# A minibinder against a bacterial nucleotidyltransferase

The target was a bacterial nucleotidyltransferase, or possibly one domain of it. Its site was mostly helical, with a hydrophobic patch amid charged and polar side chains.

Target sequence: MRLFRQRKGMGLVMSQDIRWQQRLSNYEKALLQLTDAVDLSQQRELSNLEKQGLIQAFEFTHELAWNTLKNFLEYKGQSELYGSRDTTRKAFELGLVEDGDSWMQMIQNRNRSSHTYNQKVMQEIIEAIITDYCKQFISLAAKLNTMKNG

Starting binder, 75 residues: DDDDDDDDEEESEAFDQVVEKFFDTIEKIKANSENAEEALEALVEALEEAMGNMKSPRKAQLLQRMLNYVLALAQ

Backbone model:
Amino acid sequence: MRLFRQRKGMGLVMSQDIRWQQRLSNYEKALLQLTDAVDLSQQRELSNLEKQGLIQAFEFTHELAWNTLKNFLEYKGQSELYGSRDTTRKAFELGLVEDGDSWMQMIQNRNRSSHTYNQKVMQEIIEAIITDYCKQFISLAAKLNTMKNG
Amino acid sequence: DDDDDDDDEEESEAFDQVVEKFFDTIEKIKANSENAEEALEALVEALEEAMGNMKSPRKAQLLQRMLNYVLALAQ
Repeated sequence: MRLFRQRKGMGLVMSQDIRWQQRLSNYEKALLQLTDAVDLSQQRELSNLEKQGLIQAFEFTHELAWNTLKNFLEYKGQSELYGSRDTTRKAFELGLVEDGDSWMQMIQNRNRSSHTYNQKVMQEIIEAIITDYCKQFISLAAKLNTMKNG
Repeated sequence: DDDDDDDDEEESEAFDQVVEKFFDTIEKIKANSENAEEALEALVEALEEAMGNMKSPRKAQLLQRMLNYVLALAQ
């Protein structure tokens, strides 16, 4: 529906906090970068630097995703969301994410990638991003976009 | 749970604003906008200030990566 508050005028009922939609916009831009990197990996072998970039794009996208989820859920009246795990559990409970195990595994792999440069771990995370996580992010973005008017 | 998931709302707002500026700046650079250099300088300063105030290690790390990326684009 409408967003209007800043440049367009004041006093609209829908001029309340629209921060989750701003976060969604950032999330979608990060997801586009991740998708571009995934597409590249399907065209040719990535260099080690490009593999690091793919993992970093995943970590960035995941941070924006769960922050968007948290803000959306708070906007819808949820409380007691203290971090990515609480947010993910609630999102799964309410049907915003359909594969809760994959989303919890993202958190685990996000933490693993921050603490290691092991090539086997890197390859496992890259495979999960390409075959699973990227489509999970796309699904969430699509779902949240349908809720902009609700 | 996780120390990386600190729920500081002011910190999250600051992070969001810098991320938005980051993407806006990248668009200006890719479009060869005449104000891209000014936007880049402002973004670098915003990233450095946000990193200095960011308690979340994860958000701080992401900000550092954004800064490195932006500086590489400026070359």

All structures and binding outcomes here were computed, and none came from experiment. Each variant was built on and compared with the template, the best design up to that point. Target residues are identified as such; all others belong to the binder.

## The acidic N-terminal loop and helix 1

Changing aspartate 5 to glutamate and valine 19 to alanine appeared in the model to leave binding unaffected, and the template was kept. Loop residue Asp5 had hydrogen-bonded to target Ser84 and paired with target Arg110, whereas Glu5 only grazed target Tyr82. In helix 1, Ala19 gave up Val19's packing against target Asn26, Phe60 and Leu64. New contacts from Asp4 and Asp7 to target Trp66 may have compensated.

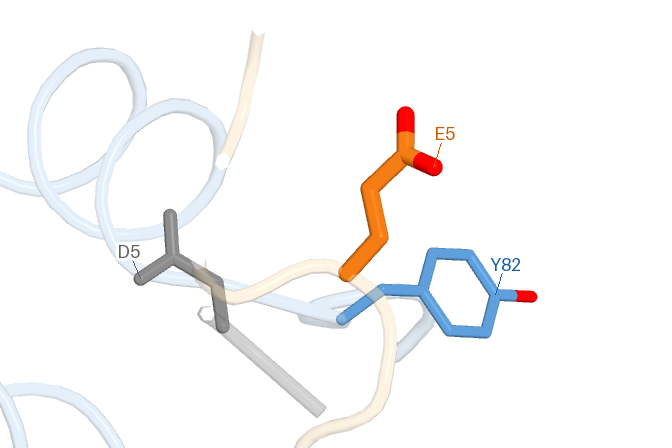
Aspartate 5 to glutamate near target Tyr82, with the old side chain gray, the new one orange and target residues blue. In every panel, a dashed line is a polar contact in that particular model; the text goes by what most predictions agree on, which may be fewer bonds.

Aspartate 4 to glutamate with phenylalanine 15 to leucine rendered the binder no more or less sticky in prediction, and neither was retained. Position 4 had no steady contact with either side chain. The smaller Leu15 in helix 1 only brushed target Glu63, against which Phe15 had packed, suggesting that this contact mattered little.

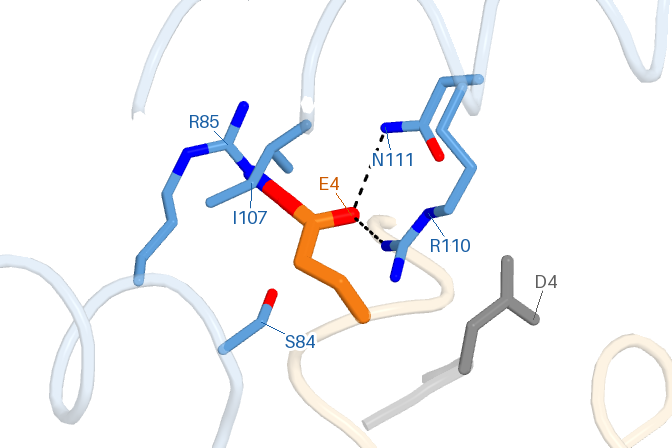
Aspartate 4 to glutamate, with target Ser84, Arg85, Arg110 and Asn111.

The variant with glutamate 9 to glutamine and phenylalanine 23 to leucine was predicted to be a far weaker binder. Neutral Gln9 lost the salt bridge to target Arg19. Further along helix 1, Leu23 still packed against target Lys29, Ala30 and Phe60, but the binder shifted. Either the missing charge or the missing ring could have been responsible.

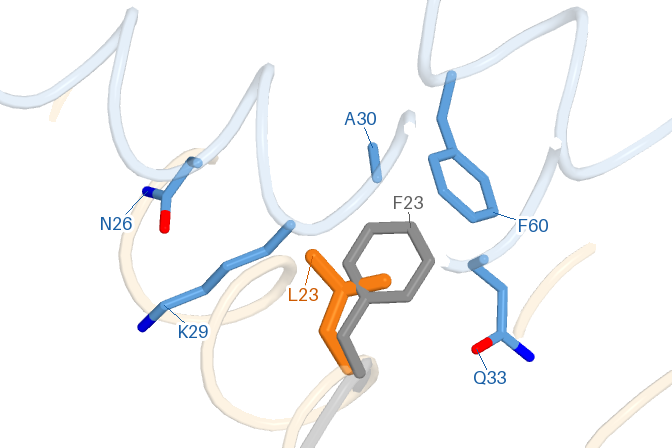
Phenylalanine 23 to leucine, with target Lys29, Ala30 and Phe60.

With phenylalanine 15 to tyrosine and phenylalanine 23 to histidine, the modeled interaction lost much of its strength. The binder could not be placed reliably, so its new contacts were unknown. Both rings became more polar, which plausibly suited position 23 poorly, beside target Ala30 and Phe60.

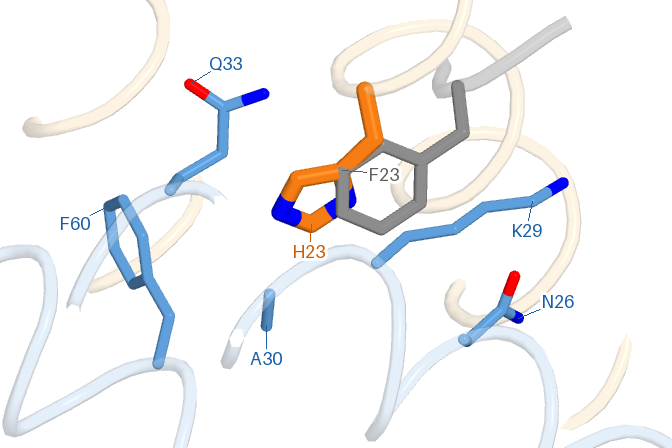
Phenylalanine 23 to histidine, with target Lys29, Ala30 and Phe60.

## Helix 3 and the contacts around it

Modeling aspartate 7 to tryptophan with arginine 58 to glutamate indicated severely impaired binding. Trp7 traded the loop's salt bridge to target Lys70 for packing that included target Arg23 and Trp66. In helix 3, Arg58 had lain against target Arg110, despite their like charges, and hydrogen-bonded to target Asn111. Glu58 hardly reached target Arg110, so the seemingly complementary charge produced no salt bridge.

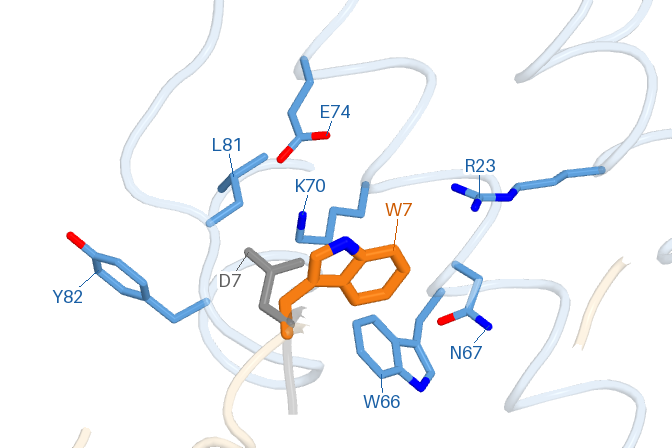
Aspartate 7 to tryptophan, with target Arg23, Trp66, Asn67 and Lys70.

Phenylalanine 23 to serine with arginine 65 to valine made the binder much less sticky in prediction. No dependable pose emerged. Serine was presumably too small and polar to cover the patch around target Phe60, and valine could not reproduce the salt bridge from Arg65, in helix 3, to target Glu59.

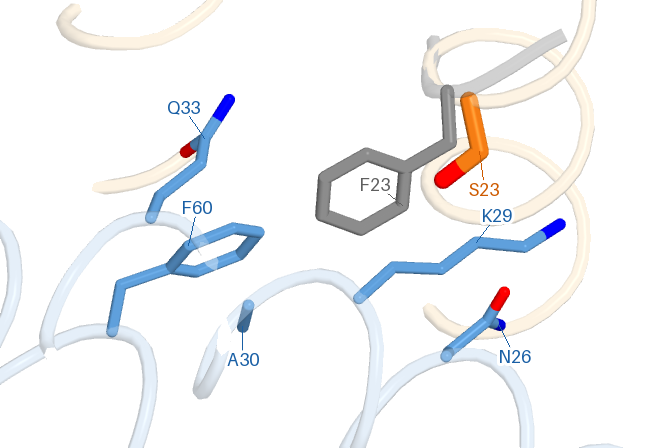
Phenylalanine 23 to serine, overlaid on the template's pose, with target Lys29, Ala30 and Phe60.

The variant carrying aspartate 5 to glycine and glutamate 20 to arginine was computed to bind far more weakly. Gly5 lost the links to target Ser84 and Arg110, and the binder moved. In helix 1, Glu20's hydrogen bond to target Gln22 gave way to a positive charge near target Lys29, a likely source of repulsion.

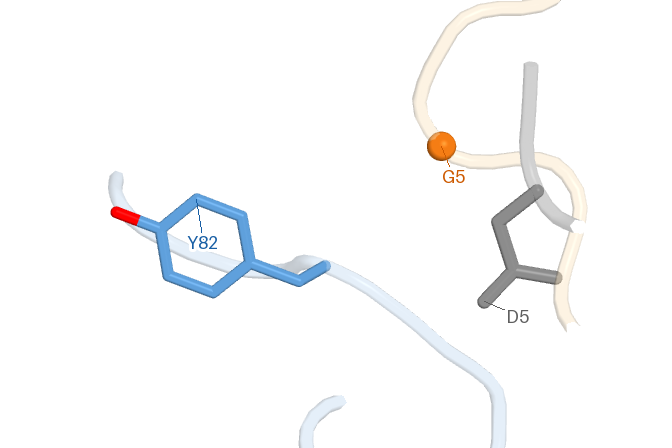
Aspartate 5 to glycine, near target Tyr82.

After phenylalanine 23 to tyrosine and arginine 58 to lysine, the predicted interaction lost strength. Tyr23 packed against target Gln33 in place of target Phe60, and in the shifted pose Val19 also left that ring. Lys58 kept the hydrogen bond to target Asn111 but no longer lay against target Arg110. All four replacements of Phe23 had come in weaker variants, suggesting a preference for a nonpolar ring, though none was tested alone.

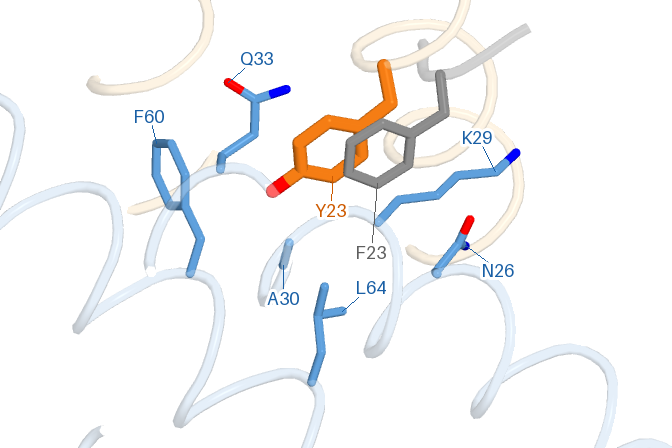
Phenylalanine 23 to tyrosine, with target Lys29, Ala30, Gln33 and Phe60.

Aspartate 6 to asparagine with arginine 65 to glycine appeared to enhance modeled binding, and this variant became the template. Loop position 6 had no steady contact before or after. Gly65 gave up packing on target Gln56 and the salt bridge to target Glu59. Meanwhile Phe22 settled against target Phe60, Leu62 against target Glu59, and Tyr69 hydrogen-bonded to target Gln33. Removing a long side chain may have let the helices seat better, although the two substitutions were not separated.

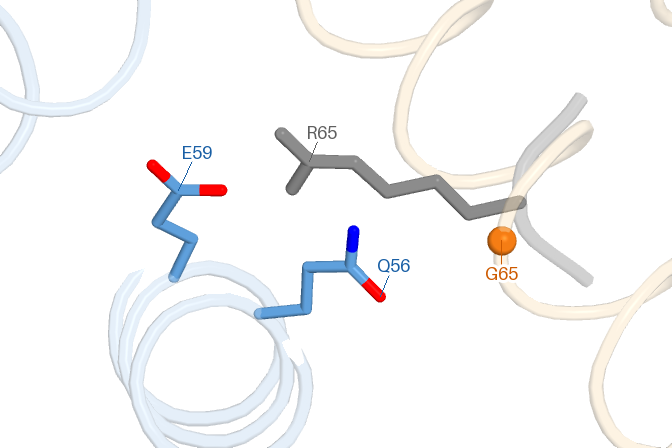
Arginine 65 to glycine, with target Gln56 and Glu59.

Aspartate 2 to glutamate with arginine 58 to lysine left the binder less sticky in prediction. Glu2 lost only a marginal loop contact with target Asn111. Lys58 still packed against target Arg110 and added a hydrogen bond to target Asn111, so the contacts did not explain the decline.

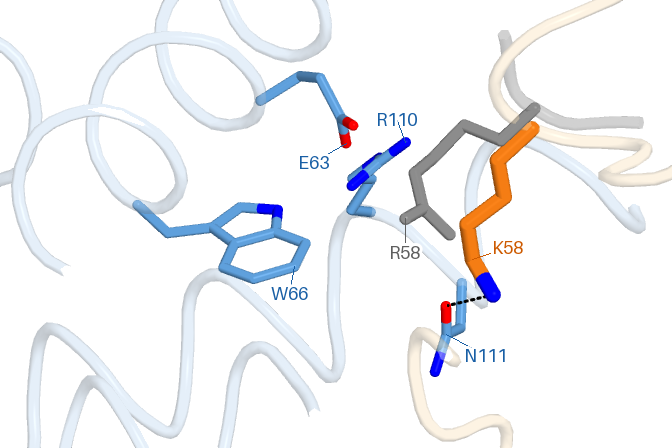
Arginine 58 to lysine, with target Glu63, Arg110 and Asn111.

## The charged rim

The variant with aspartate 7 to glutamate and aspartate 16 to asparagine was predicted to be neither stronger nor weaker, and was not carried forward. Glu7 left target Lys70 and packed on target Trp66, near the like-charged target Glu63. In helix 1, Asn16 stayed against target Arg23 but lost the salt bridge. Glu9 paired with target Lys70, and both Glu9 and Glu13 with target Arg23, so neighboring acids apparently filled in.

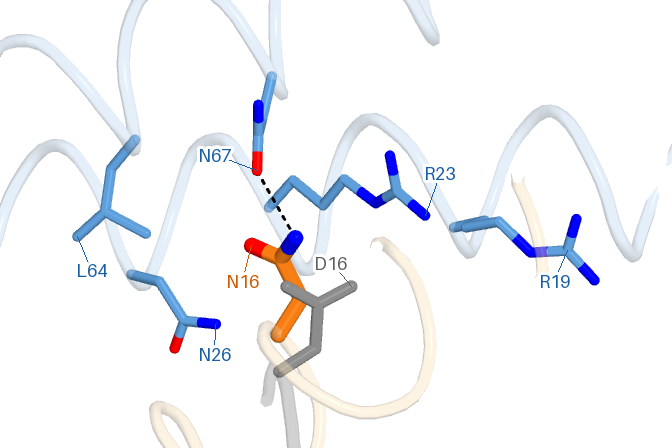
Aspartate 16 to asparagine, with target Arg23 and Asn26.

With glutamate 27 to lysine and glutamine 61 to arginine, the computed interaction gained strength, and the variant became the template. Position 27 in helix 1 made no steady contact in either form. In helix 3, Gln61 had only skimmed target Glu59 and Ser114; the longer, positive Arg61 formed a salt bridge with the former and packed against the latter. That made it the likelier contributor, though it was not tested alone.

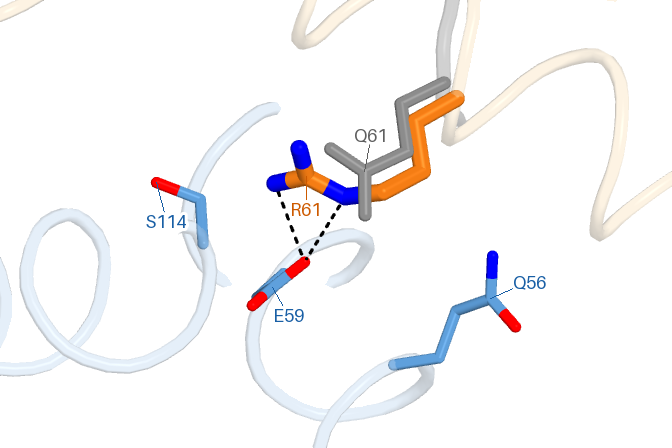
Glutamine 61 to arginine, with target Glu59 and Ser114.

## The hydrophobic center and its margins

Glutamate 45 to valine with leucine 62 to serine appeared in the model to impair binding greatly. Position 45 in helix 2 had no steady target contact either way. Leu62 in helix 3 had packed against target Glu59, Phe60 and Glu63, whereas the small, polar Ser62 made only faint contact with that ring.

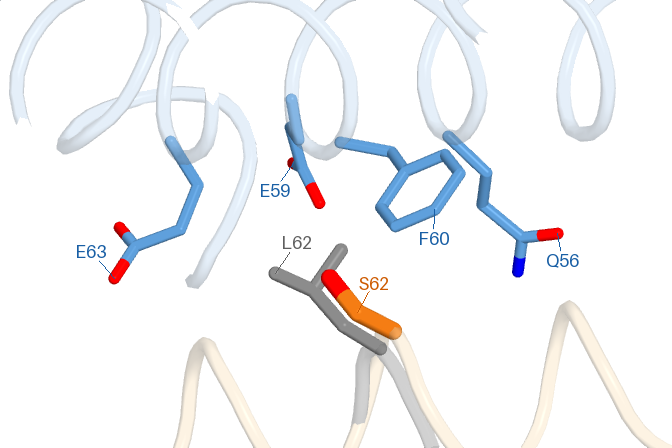
Leucine 62 to serine, with target Glu59, Phe60 and Glu63.

Aspartate 4 to asparagine, again with leucine 62 to serine, made the binder less sticky in prediction. Position 4 remained without steady contacts, though Asp3 and Asp5 lost some of theirs. Ser62 scarcely met the three target residues that leucine had covered. Two declines with different partners pointed toward a need for nonpolar bulk at position 62.

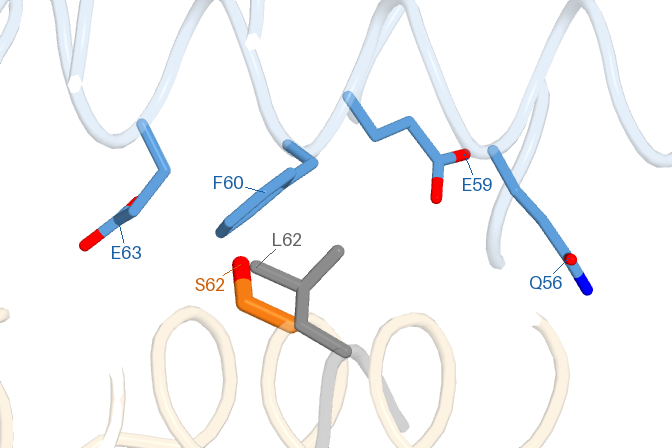
Leucine 62 to serine in the Asn4 variant, with target Glu59, Phe60 and Glu63.

The variant with valine 19 to asparagine and lysine 59 to histidine was expected to be a much weaker binder. Asn19 still touched target Phe60 but lost target Asn26 and Leu64. In helix 3, His59 reduced a salt bridge with target Glu63 to a hydrogen bond. Since alanine had been tolerated at position 19 in an earlier pairing, any cost there probably came from placing a polar amide against a hydrophobic surface.

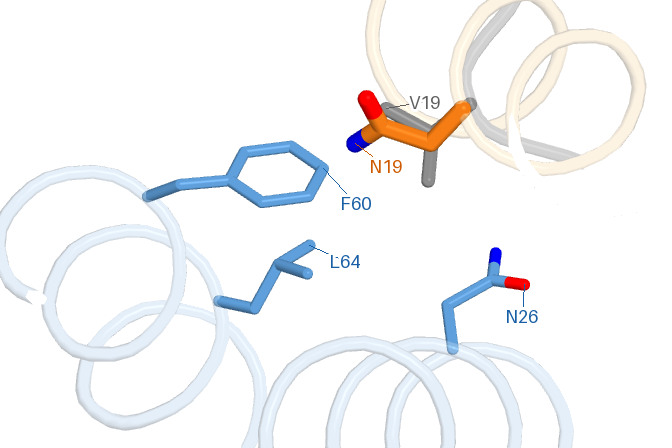
Valine 19 to asparagine, with target Asn26, Phe60 and Leu64.

With lysine 59 to arginine and tyrosine 69 to phenylalanine, the modeled interaction lost strength. Arg59 kept the salt bridge to target Glu63 and added a hydrogen bond to target Asn67, but Arg58 lost its own pairing with target Glu63. Later in helix 3, Phe69 lacked the hydroxyl to hydrogen-bond with target Gln33. Either loss could have contributed.

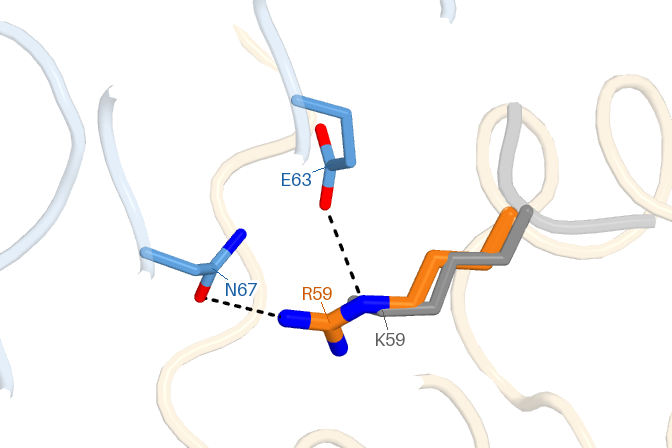
Lysine 59 to arginine, with target Glu63 and Asn67.

## The N-terminal loop and the helical face

Aspartate 5 to glutamine with isoleucine 26 to methionine appeared to impair modeled binding severely. Gln5 lost the links to target Trp66, Ser84 and Arg110, while Met26 in helix 1 lost a slight contact with target Gln33. Asp4 took over some of Asp5's bonds, but the pose shifted and Asp3 left target Arg85. As only the glutamate variant had held up, negative charge at position 5 seemed useful.

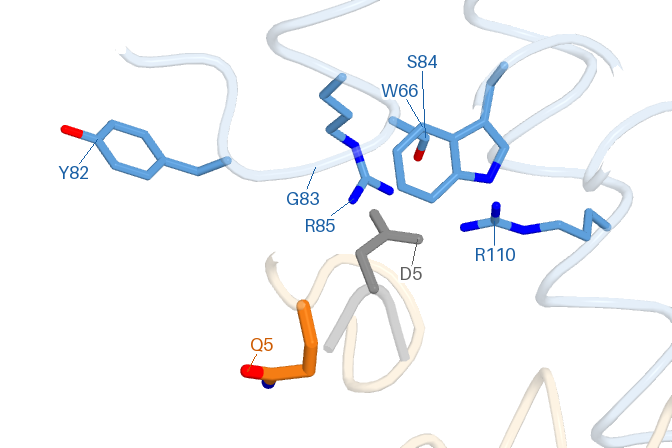
Aspartate 5 to glutamine, with target Tyr82, Gly83, Ser84 and Arg110.

Aspartate 4 to asparagine with methionine 66 to threonine rendered the binder far less sticky in prediction. Asn4 made only glancing contact with target Tyr82 and Gly83, and Asp3 lost its hydrogen bonds to target Arg110 and Asn111. In helix 3, Met66 had packed against target Phe60, which the shorter, more polar threonine hardly reached, probably leaving the ring less covered.

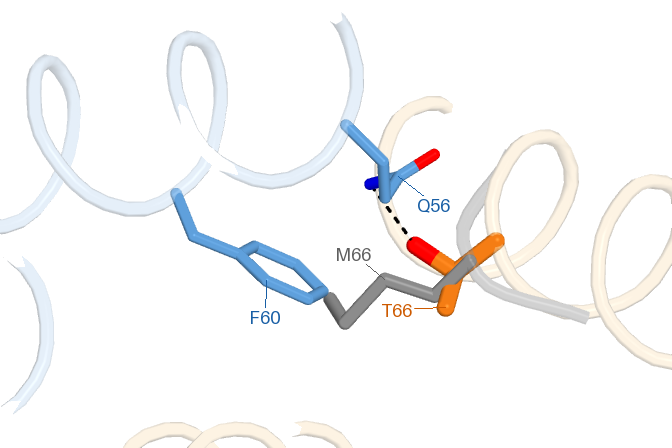
Methionine 66 to threonine, with target Gln56 and Phe60.

The variant with aspartate 3 to arginine and phenylalanine 22 to tyrosine was predicted to bind about as well as the template, which was kept. Arg3 lost all of Asp3's contacts, but Asp2 paired with target Arg85 and Asp1 hydrogen-bonded to target Asn111, apparently standing in. In helix 1, Tyr22 stayed on target Phe60 and hydrogen-bonded to target Gln33, while Tyr69 lost its bond to that residue.

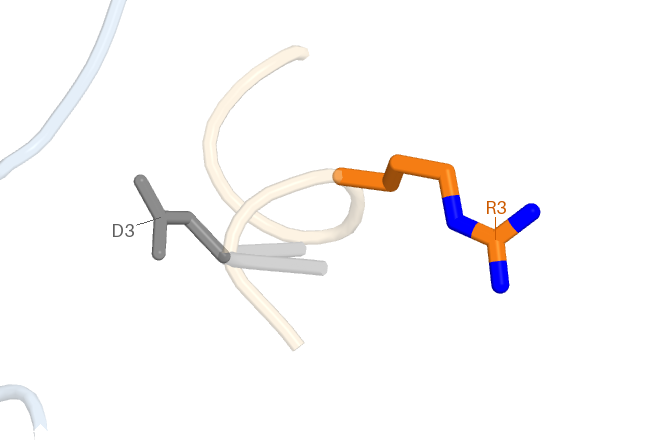
Aspartate 3 to arginine, with no target residue near enough to be drawn.

## The resulting complex

The best design carried aspartate 6 to asparagine, glutamate 27 to lysine, glutamine 61 to arginine and arginine 65 to glycine. It was predicted to bind better than the starting design, with a confidently modeled interface.

Final binder: DDDDDNDDEEESEAFDQVVEKFFDTIKKIKANSENAEEALEALVEALEEAMGNMKSPRKARLLQGMLNYVLALAQ

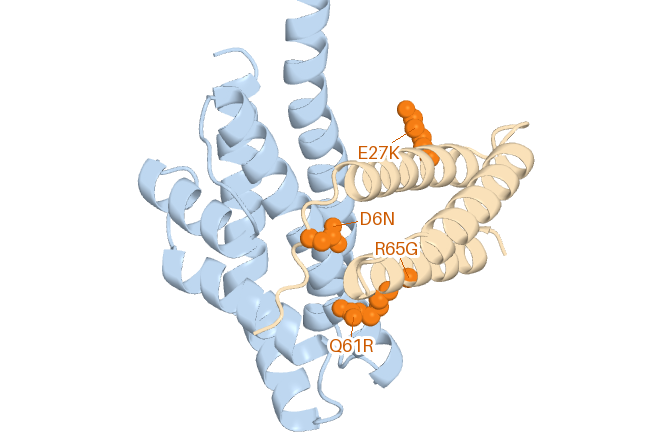
The final complex, with the target pale blue, the binder pale orange and side chains that differ from the start as orange spheres.

## What the predictions favored

The predictions favored nonpolar cover for target Phe60, supplied by Val19, Phe22, Phe23, Leu62 and Met66. Phenylalanine looked best at position 23, while alanine at 19 and tyrosine at 22 were tolerated.

Around this center they favored complementary charges: Arg58 and Lys59 facing target Glu63, Arg61 facing target Glu59, and acids at 9, 13 and 16 facing target Arg19 and Arg23. The acidic loop met target Arg85, Ser84 and Arg110; Asp3 and Asp16 seemed replaceable when nearby acids could step in. Position 69 appeared to suit a tyrosine reaching target Gln33, and position 65 needed no side chain.

Because substitutions came in pairs, each preference remained an inference. On that basis, the changes to avoid were polar residues at 19, 62 or 66, replacement of Phe23 or Arg58, loss of the negative charge at 5 or the positive charge at 59, and a positive charge at 20 beside target Lys29.